Biochemist: The target is a lipocalin-like domain-containing protein from Christiangramia: MVRKIIYISLIASLMIYCSSDDSEELLITVDIEQGLLGEWHVESDCHRTHIWTFYDDGRFGYTFNNTTNIGSYSLSERNLTTRGFNDIGGGENNYTIMVLTQERLELDDKADFGIDYKLVRTCD

The starting nanobody, numbered sequentially, is: QVQLVESGGGLVQAGGSLRLSCAASGRTSSFLLMGWFRQAPGKEREFVAVVAWIGGLTDYAHSVKGRFTISRDNAKNTVYLQMNSLKPEDTAVYYCAVRASGSGGKREIYWGQGTQVTVSS

The predicted pose of the binder on its target:
Amino acid sequence: MVRKIIYISLIASLMIYCSSDDSEELLITVDIEQGLLGEWHVESDCHRTHIWTFYDDGRFGYTFNNTTNIGSYSLSERNLTTRGFNDIGGGENNYTIMVLTQERLELDDKADFGIDYKLVRTCD
Amino acid sequence: QVQLVESGGGLVQAGGSLRLSCAASGRTSSFLLMGWFRQAPGKEREFVAVVAWIGGLTDYAHSVKGRFTISRDNAKNTVYLQMNSLKPEDTAVYYCAVRASGSGGKREIYWGQGTQVTVSS
Repeated sequence: MVRKIIYISLIASLMIYCSSDDSEELLITVDIEQGLLGEWHVESDCHRTHIWTFYDDGRFGYTFNNTTNIGSYSLSERNLTTRGFNDIGGGENNYTIMVLTQERLELDDKADFGIDYKLVRTCD
Repeated sequence: QVQLVESGGGLVQAGGSLRLSCAASGRTSSFLLMGWFRQAPGKEREFVAVVAWIGGLTDYAHSVKGRFTISRDNAKNTVYLQMNSLKPEDTAVYYCAVRASGSGGKREIYWGQGTQVTVSS
């Protein structure tokens, strides 16, 4: 099944200037289902193994230090649900995808008492 | 079952600093998140800062980012809020909170009784 959110973005150089103040602004530049796939490093912890992985079979991987836990995820438009272990423990966690580009994934936790995540493809 | 005891509040001049502590006891192996909320008179309680228990990730309200730092001491089951560059607008009762796994897999939130912070101009 193909889900499309189509952004026509020809101004990639201007988007390099975006700051953390853009956390409330919606920025989706890739197909959500395909763009989410693969490994994402927690940006604030790039010098450790701290990785979220979304597999094309619906598995969700959480790797911290030398331990990987496998759960599942689901998507409905920009609504991302993870099930299984992550930074805030096991169970169901609900997020809104606020930013998804080739390099960045930013998630707002829907719970009042949660963590908003800033994730990157590569730790420089 | 879970008890949270805040300390470190008080009266401080604008521009000053305070360090709040929250000592947790009870079922600490079930903790997921620990953090701080605050409530000024006549206002709704608002989020201040949080730390994830497992990975140690932190998050902050926009109004305190750069001035407040949350940290934890796992050995003491204690979380701290270092508050620098305090403003009169930071005057509030500060509440420690924990989100934990409960019986049957339900997530529960436990609250402390609060500690007063007053920032005078």

Structural biologist: Every structure and change in binding I describe is predicted, not measured.

Biochemist: The binder's Asp59, in CDR2, hydrogen-bonds to the backbone of target Asp116, close to its negative charge. Should I expect D59E to leave binding intact, or change it?

Structural biologist: Expect a change for the worse, so the starting design remains our reference. Glu59 keeps the hydrogen bond and rests against target Ile115 and Asp116, but the like charges stay close. The contacts don't clearly explain the loss.

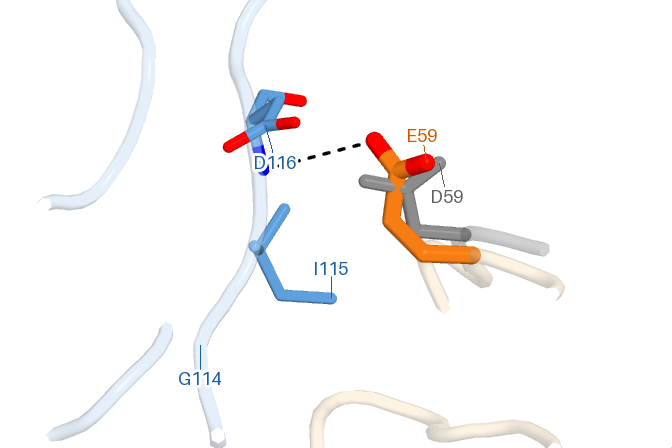
D59E beside target Gly114, Ile115 and Asp116, with the old side chain gray, the new one orange and target residues blue. Here and below, any dashes link polar atoms that lie close in one sampled model; the discussion ignores those that don't recur across predictions.

Biochemist: Arg99, in CDR3, lies against target Phe113 and hydrogen-bonds to its backbone. Following R99K, how does the binder compare?

Structural biologist: It is predicted to bind better and becomes the reference. Lysine makes the same contacts, so the cause is unclear; perhaps its smaller charged tip fits this target loop more easily.

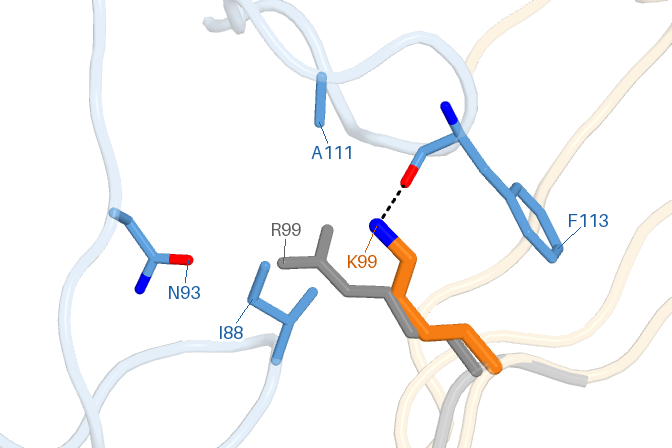
R99K with target Ile88, Asn93, Ala111 and Phe113.

Biochemist: Gly35, in CDR1, only grazes target Phe113. Does G35S represent an improvement?

Structural biologist: No, a large predicted regression. Serine presses against Phe113, while binder Val50 loses that contact and binder Arg107 loses its hydrogen bond to target Glu92. Even a small polar side chain may crowd the ring.

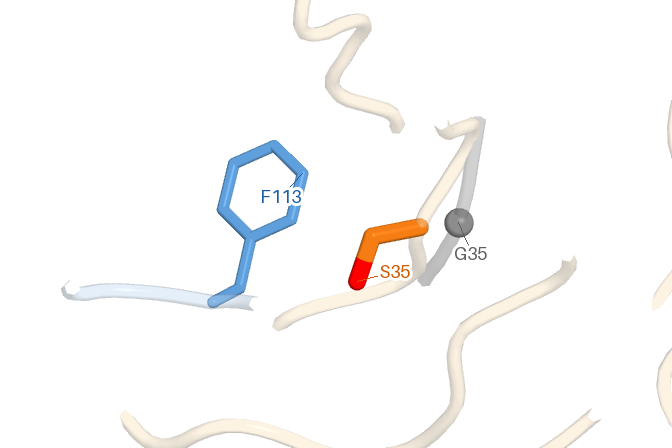
G35S with target Phe113.

Biochemist: Gly102, in CDR3, has no lasting contact with the target. Does binding survive G102L intact?

Structural biologist: Yes, predicted binding is about the same, and the reference stands. Leucine finds no steady partner either, which probably explains it.

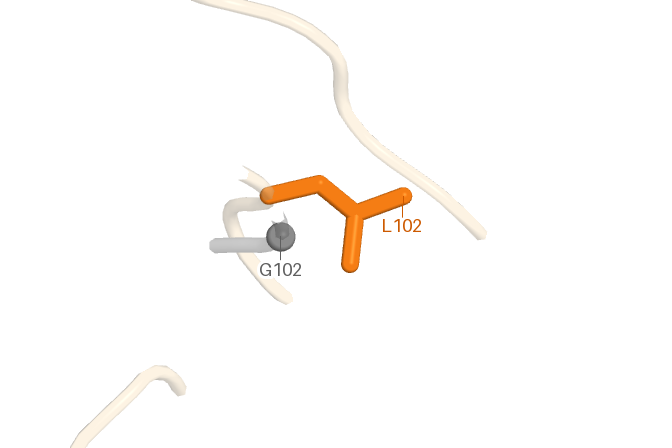
G102L, with no target residue near enough to draw.

Biochemist: The binder's Ala52 sits against target Asp87, its Val98 brushes Phe113, and its Arg107 hydrogen-bonds to Asn93 and the backbone of Gly90 and Glu92. Is a variant with A52Y, V98Y and R107Y worth synthesizing for tighter binding?

Structural biologist: No, it is predicted to bind far worse. It cannot be placed reliably on the target. Bulky rings might crowd the interface, and arginine's hydrogen bonds might be missed, but no single substitution can be blamed.

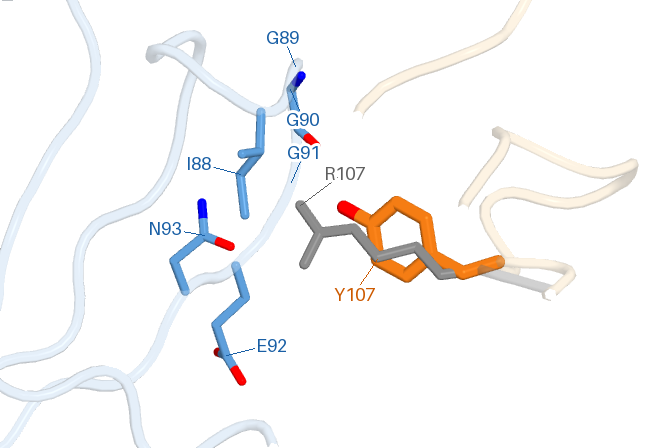
R107Y laid onto the reference's pose, beside target Ile88 through Asn93.

Biochemist: The binder's Ile109 rests on target Phe113. How does I109G fare together with V98A and R107N, at those same CDR3 positions?

Structural biologist: Far worse in the prediction, with no dependable binding arrangement. Shorter side chains could both uncover Phe113 and fall short of the target's Gly90 loop, though this trial cannot separate those effects.

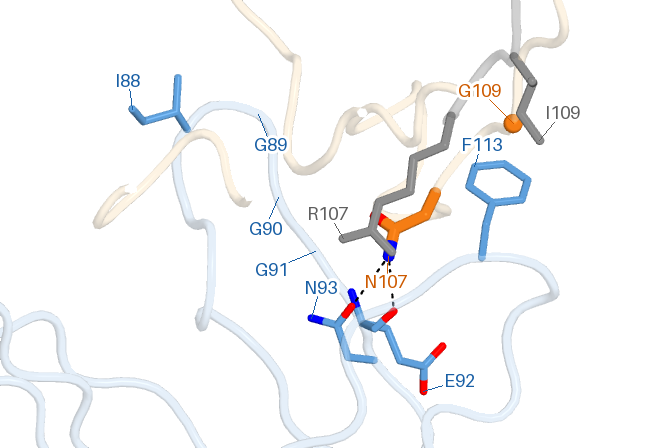
R107N and I109G with target Ile88 through Asn93, and Phe113.

Biochemist: Should I expect I109V alone, at that contact with target Phe113, to change binding?

Structural biologist: Expect it to stay about intact; the reference keeps isoleucine. Valine still reaches Phe113, suggesting that a slightly smaller branched hydrophobic side chain is enough.

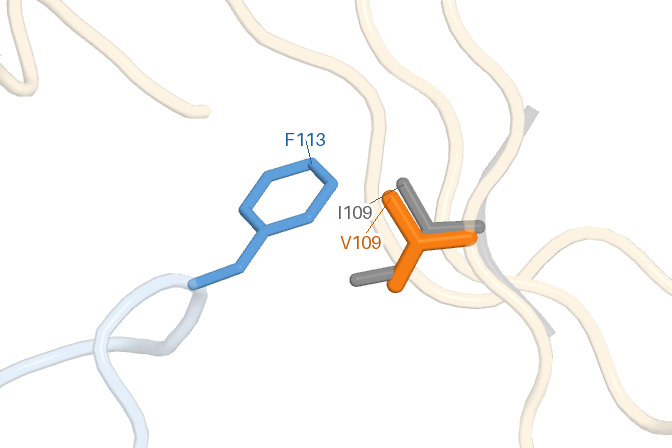
I109V with target Phe113.

Biochemist: Leu57, in CDR2, nestles against target Val42, Ile115 and Tyr117. Following L57K, how does binding compare with the reference?

Structural biologist: It is computed to be far worse, and the binder's placement becomes uncertain. The likely reason is the cost of putting a charge against a hydrophobic patch that suits leucine.

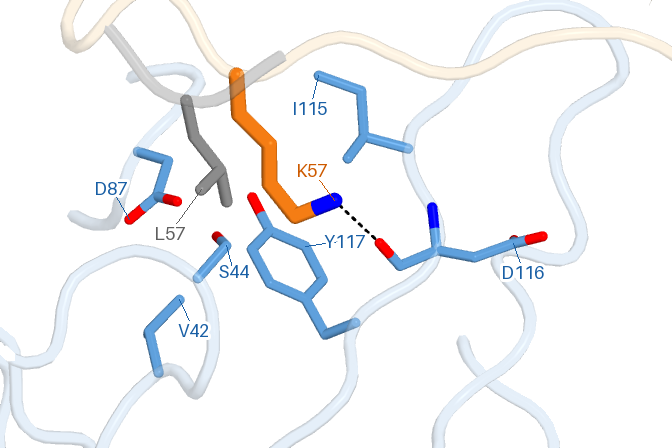
L57K with target Val42, Ser44, Asp87 and Ile115 through Tyr117.

Biochemist: Ala97, in CDR3, also contacts target Phe113. Is A97G an improvement?

Structural biologist: No, predicted binding is neither better nor worse, so alanine stays. Glycine hardly reaches Phe113, implying that the methyl group contributes little.

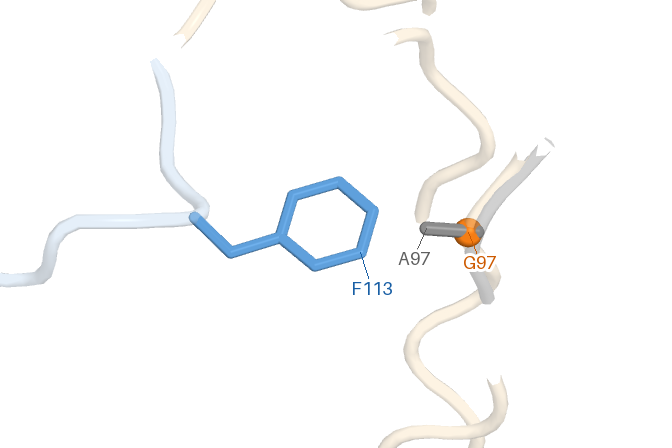
A97G with target Phe113.

Biochemist: Val50, in CDR2, leans on target Phe113 too. Does binding survive V50T?

Structural biologist: Yes, and it is predicted to improve, so V50T joins R99K in the reference. Threonine only skims target Phe113, Gly114 and Ile115. It is valine's size, and its hydroxyl might suit the nearby backbone, but no new hydrogen bond to the target accounts for the gain.

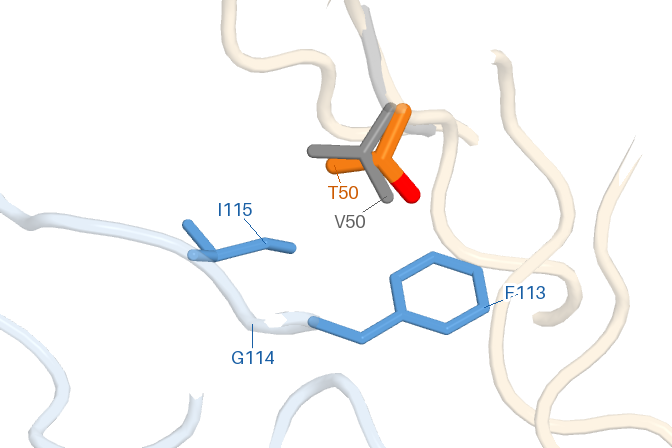
V50T with target Phe113, Gly114 and Ile115.

Biochemist: The backbone of binder Gly55 hydrogen-bonds to target Arg48, while binder Ala100 and Gly102 make no steady contact. Is the combination of G55Y, A100V and G102L worth synthesizing?

Structural biologist: Likely so: it is predicted to bind better, and all three enter the reference. Tyr55 trades the hydrogen bond for packing against target Tyr62, Phe64 and Phe85, while Val100 and Leu102 remain unengaged. Aromatic packing is a plausible reason, and G102L alone makes little difference in its own trial, but nothing separates G55Y from A100V.

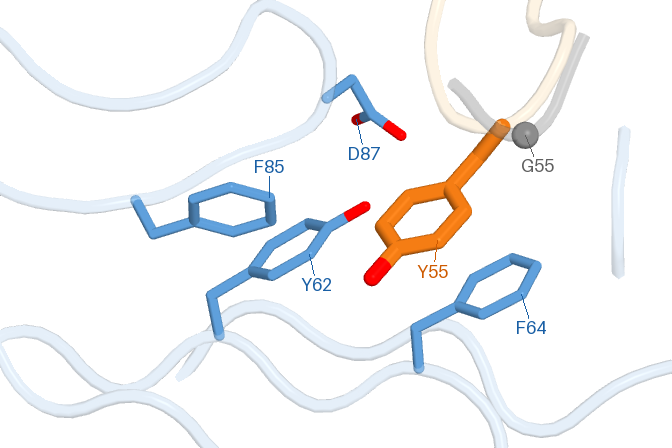
G55Y with target Tyr62, Phe64, Phe85 and Asp87.

Biochemist: The binder's Arg107 now hydrogen-bonds to target Asn93 and the Gly90 backbone. Briefly, how does R107I fare against this reference?

Structural biologist: Its predicted binding is far worse. Isoleucine just brushes Gly90, and its side chain cannot hydrogen-bond, which probably drives the loss. Packing also rearranges: binder Leu32 meets target Gly89, and binder Tyr55 replaces Ala52 against target Asp87.

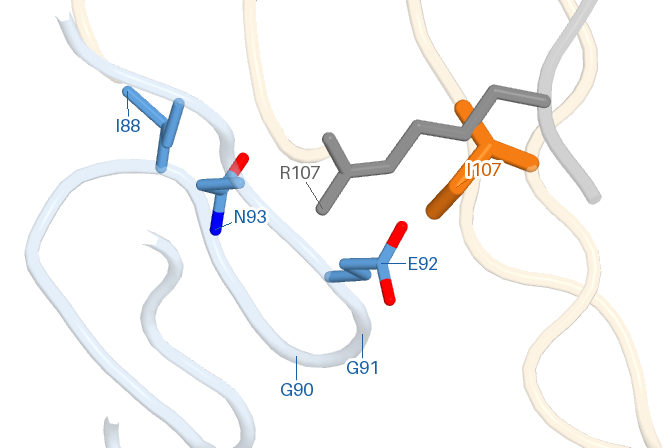
R107I with target Ile88 and Gly90 through Asn93.

Biochemist: The binder's Ile54 touches target Phe85, its Arg107 holds Gly90 and Asn93, and its Ile109 meets Phe113. Should I expect I54E, R107S and I109L together to change binding?

Structural biologist: Yes, expect it to be much worse. Leu109 retains its contact, but Glu54 only grazes target Phe64, and Ser107 scarcely reaches Gly90. The binder shifts: its Phe47 meets Phe113, its Leu33 leaves target Ile88 and Gly114, and its Ala52 leaves Asp87. A charge beside the aromatic patch and the lost hydrogen bonds may both contribute.

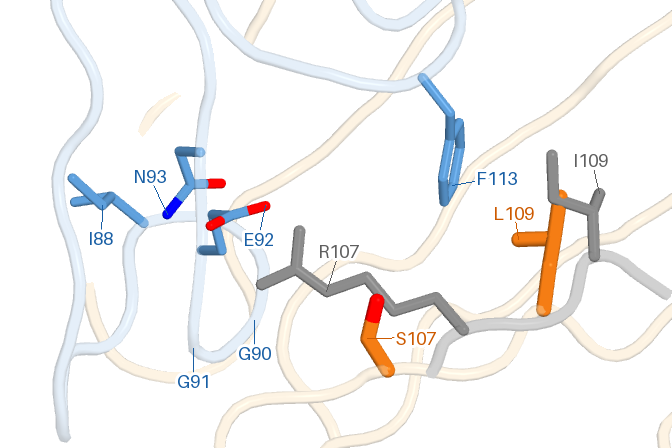
R107S and I109L with target Ile88, Gly90 through Asn93, and Phe113.

Biochemist: Following R107H alone, at that link to target Gly90 and Asn93, how does the binder compare?

Structural biologist: It is predicted to bind worse than the reference. Histidine makes no stable contact. Although it can hydrogen-bond, it probably lacks arginine's reach.

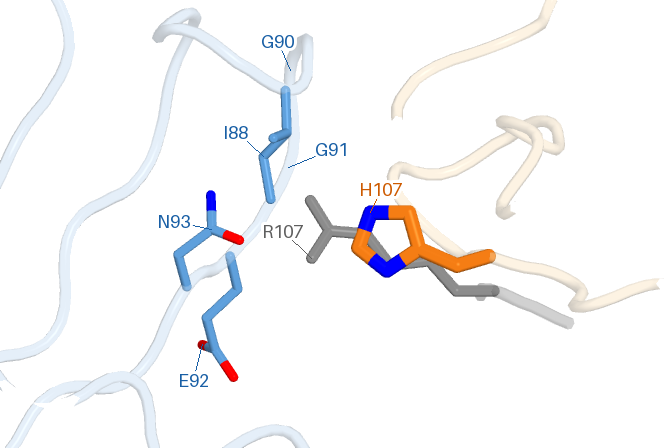
R107H with target Ile88 and Gly90 through Asn93.

Biochemist: The binder's Tyr55 lies on the target's aromatic patch, while its Lys99 and Ile109 contact Phe113, the lysine also bonding to the backbone. Do Y55G, K99S and I109F together represent an improvement?

Structural biologist: No, a large computed regression. Gly55 regains the bond to target Arg48 but gives up the aromatic packing. Ser99 and Phe109 both touch Phe113, but the bond to its backbone disappears, as does binder Arg107's bond to target Gly90. Any of these changes could matter.

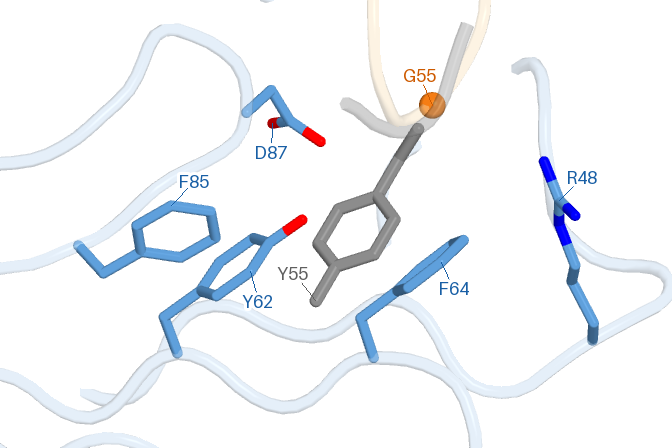
Y55G with target Arg48, Tyr62, Phe64, Phe85 and Asp87.

Biochemist: The binder's Gly35 skims target Phe113, its Tyr55 covers the aromatic patch, and its Asp59 touches Ile115 and bonds to the Asp116 backbone. Does binding survive G35K, Y55R and D59G?

Structural biologist: No, it is predicted to weaken greatly, and no trustworthy pose emerges. Given the G35S result, lysine may well crowd Phe113, but the other substitutions could also remove useful contacts.

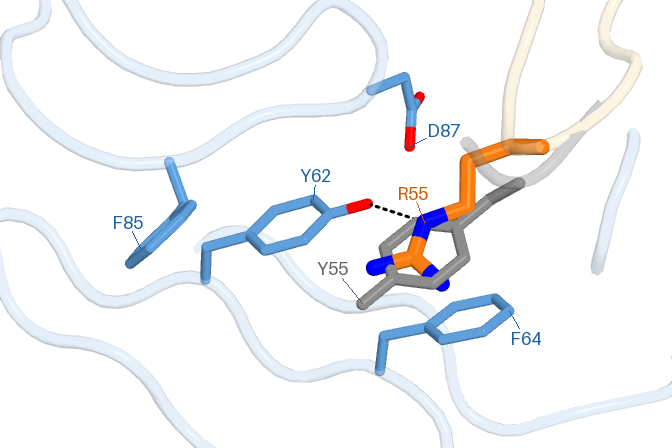
Y55R with target Tyr62, Phe64, Phe85 and Asp87.

Biochemist: Which design comes out best overall?

Structural biologist: The one carrying V50T, G55Y, R99K, A100V and G102L. It is predicted to bind far better than the start, with a confidently modelled interface: QVQLVESGGGLVQAGGSLRLSCAASGRTSSFLLMGWFRQAPGKEREFVATVAWIYGLTDYAHSVKGRFTISRDNAKNTVYLQMNSLKPEDTAVYYCAVKVSLSGGKREIYWGQGTQVTVSS

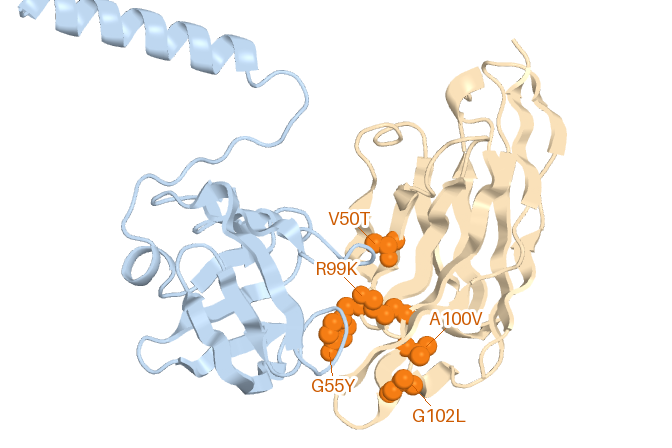
The final complex, with the target pale blue, the binder pale orange and side chains that differ from the start as orange spheres.

Biochemist: What does this target want from a binder?

Structural biologist: The predictions favor a snug, largely hydrophobic pocket around target Phe113, lined by binder Leu33, Phe37, Thr50, Ala97, Lys99 and Ile109. They prefer threonine to valine at 50 and lysine to arginine at 99, tolerate Val109 or Gly97, and favor keeping glycine at 35.

In CDR2, they favor hydrophobic Leu57 against target Val42, Ile115 and Tyr117, and aspartate over glutamate at 59. Binder Ile54 and an aromatic Tyr55 appear to suit the target's Tyr62, Phe64 and Phe85 patch, though that evidence comes from combined substitutions. In CDR3, they favor the long hydrogen-bond donor Arg107, reaching target Gly90 and Asn93.

They argue against crowding Phe113, putting charge on the hydrophobic patches, or replacing Arg107 with something shorter or nonpolar.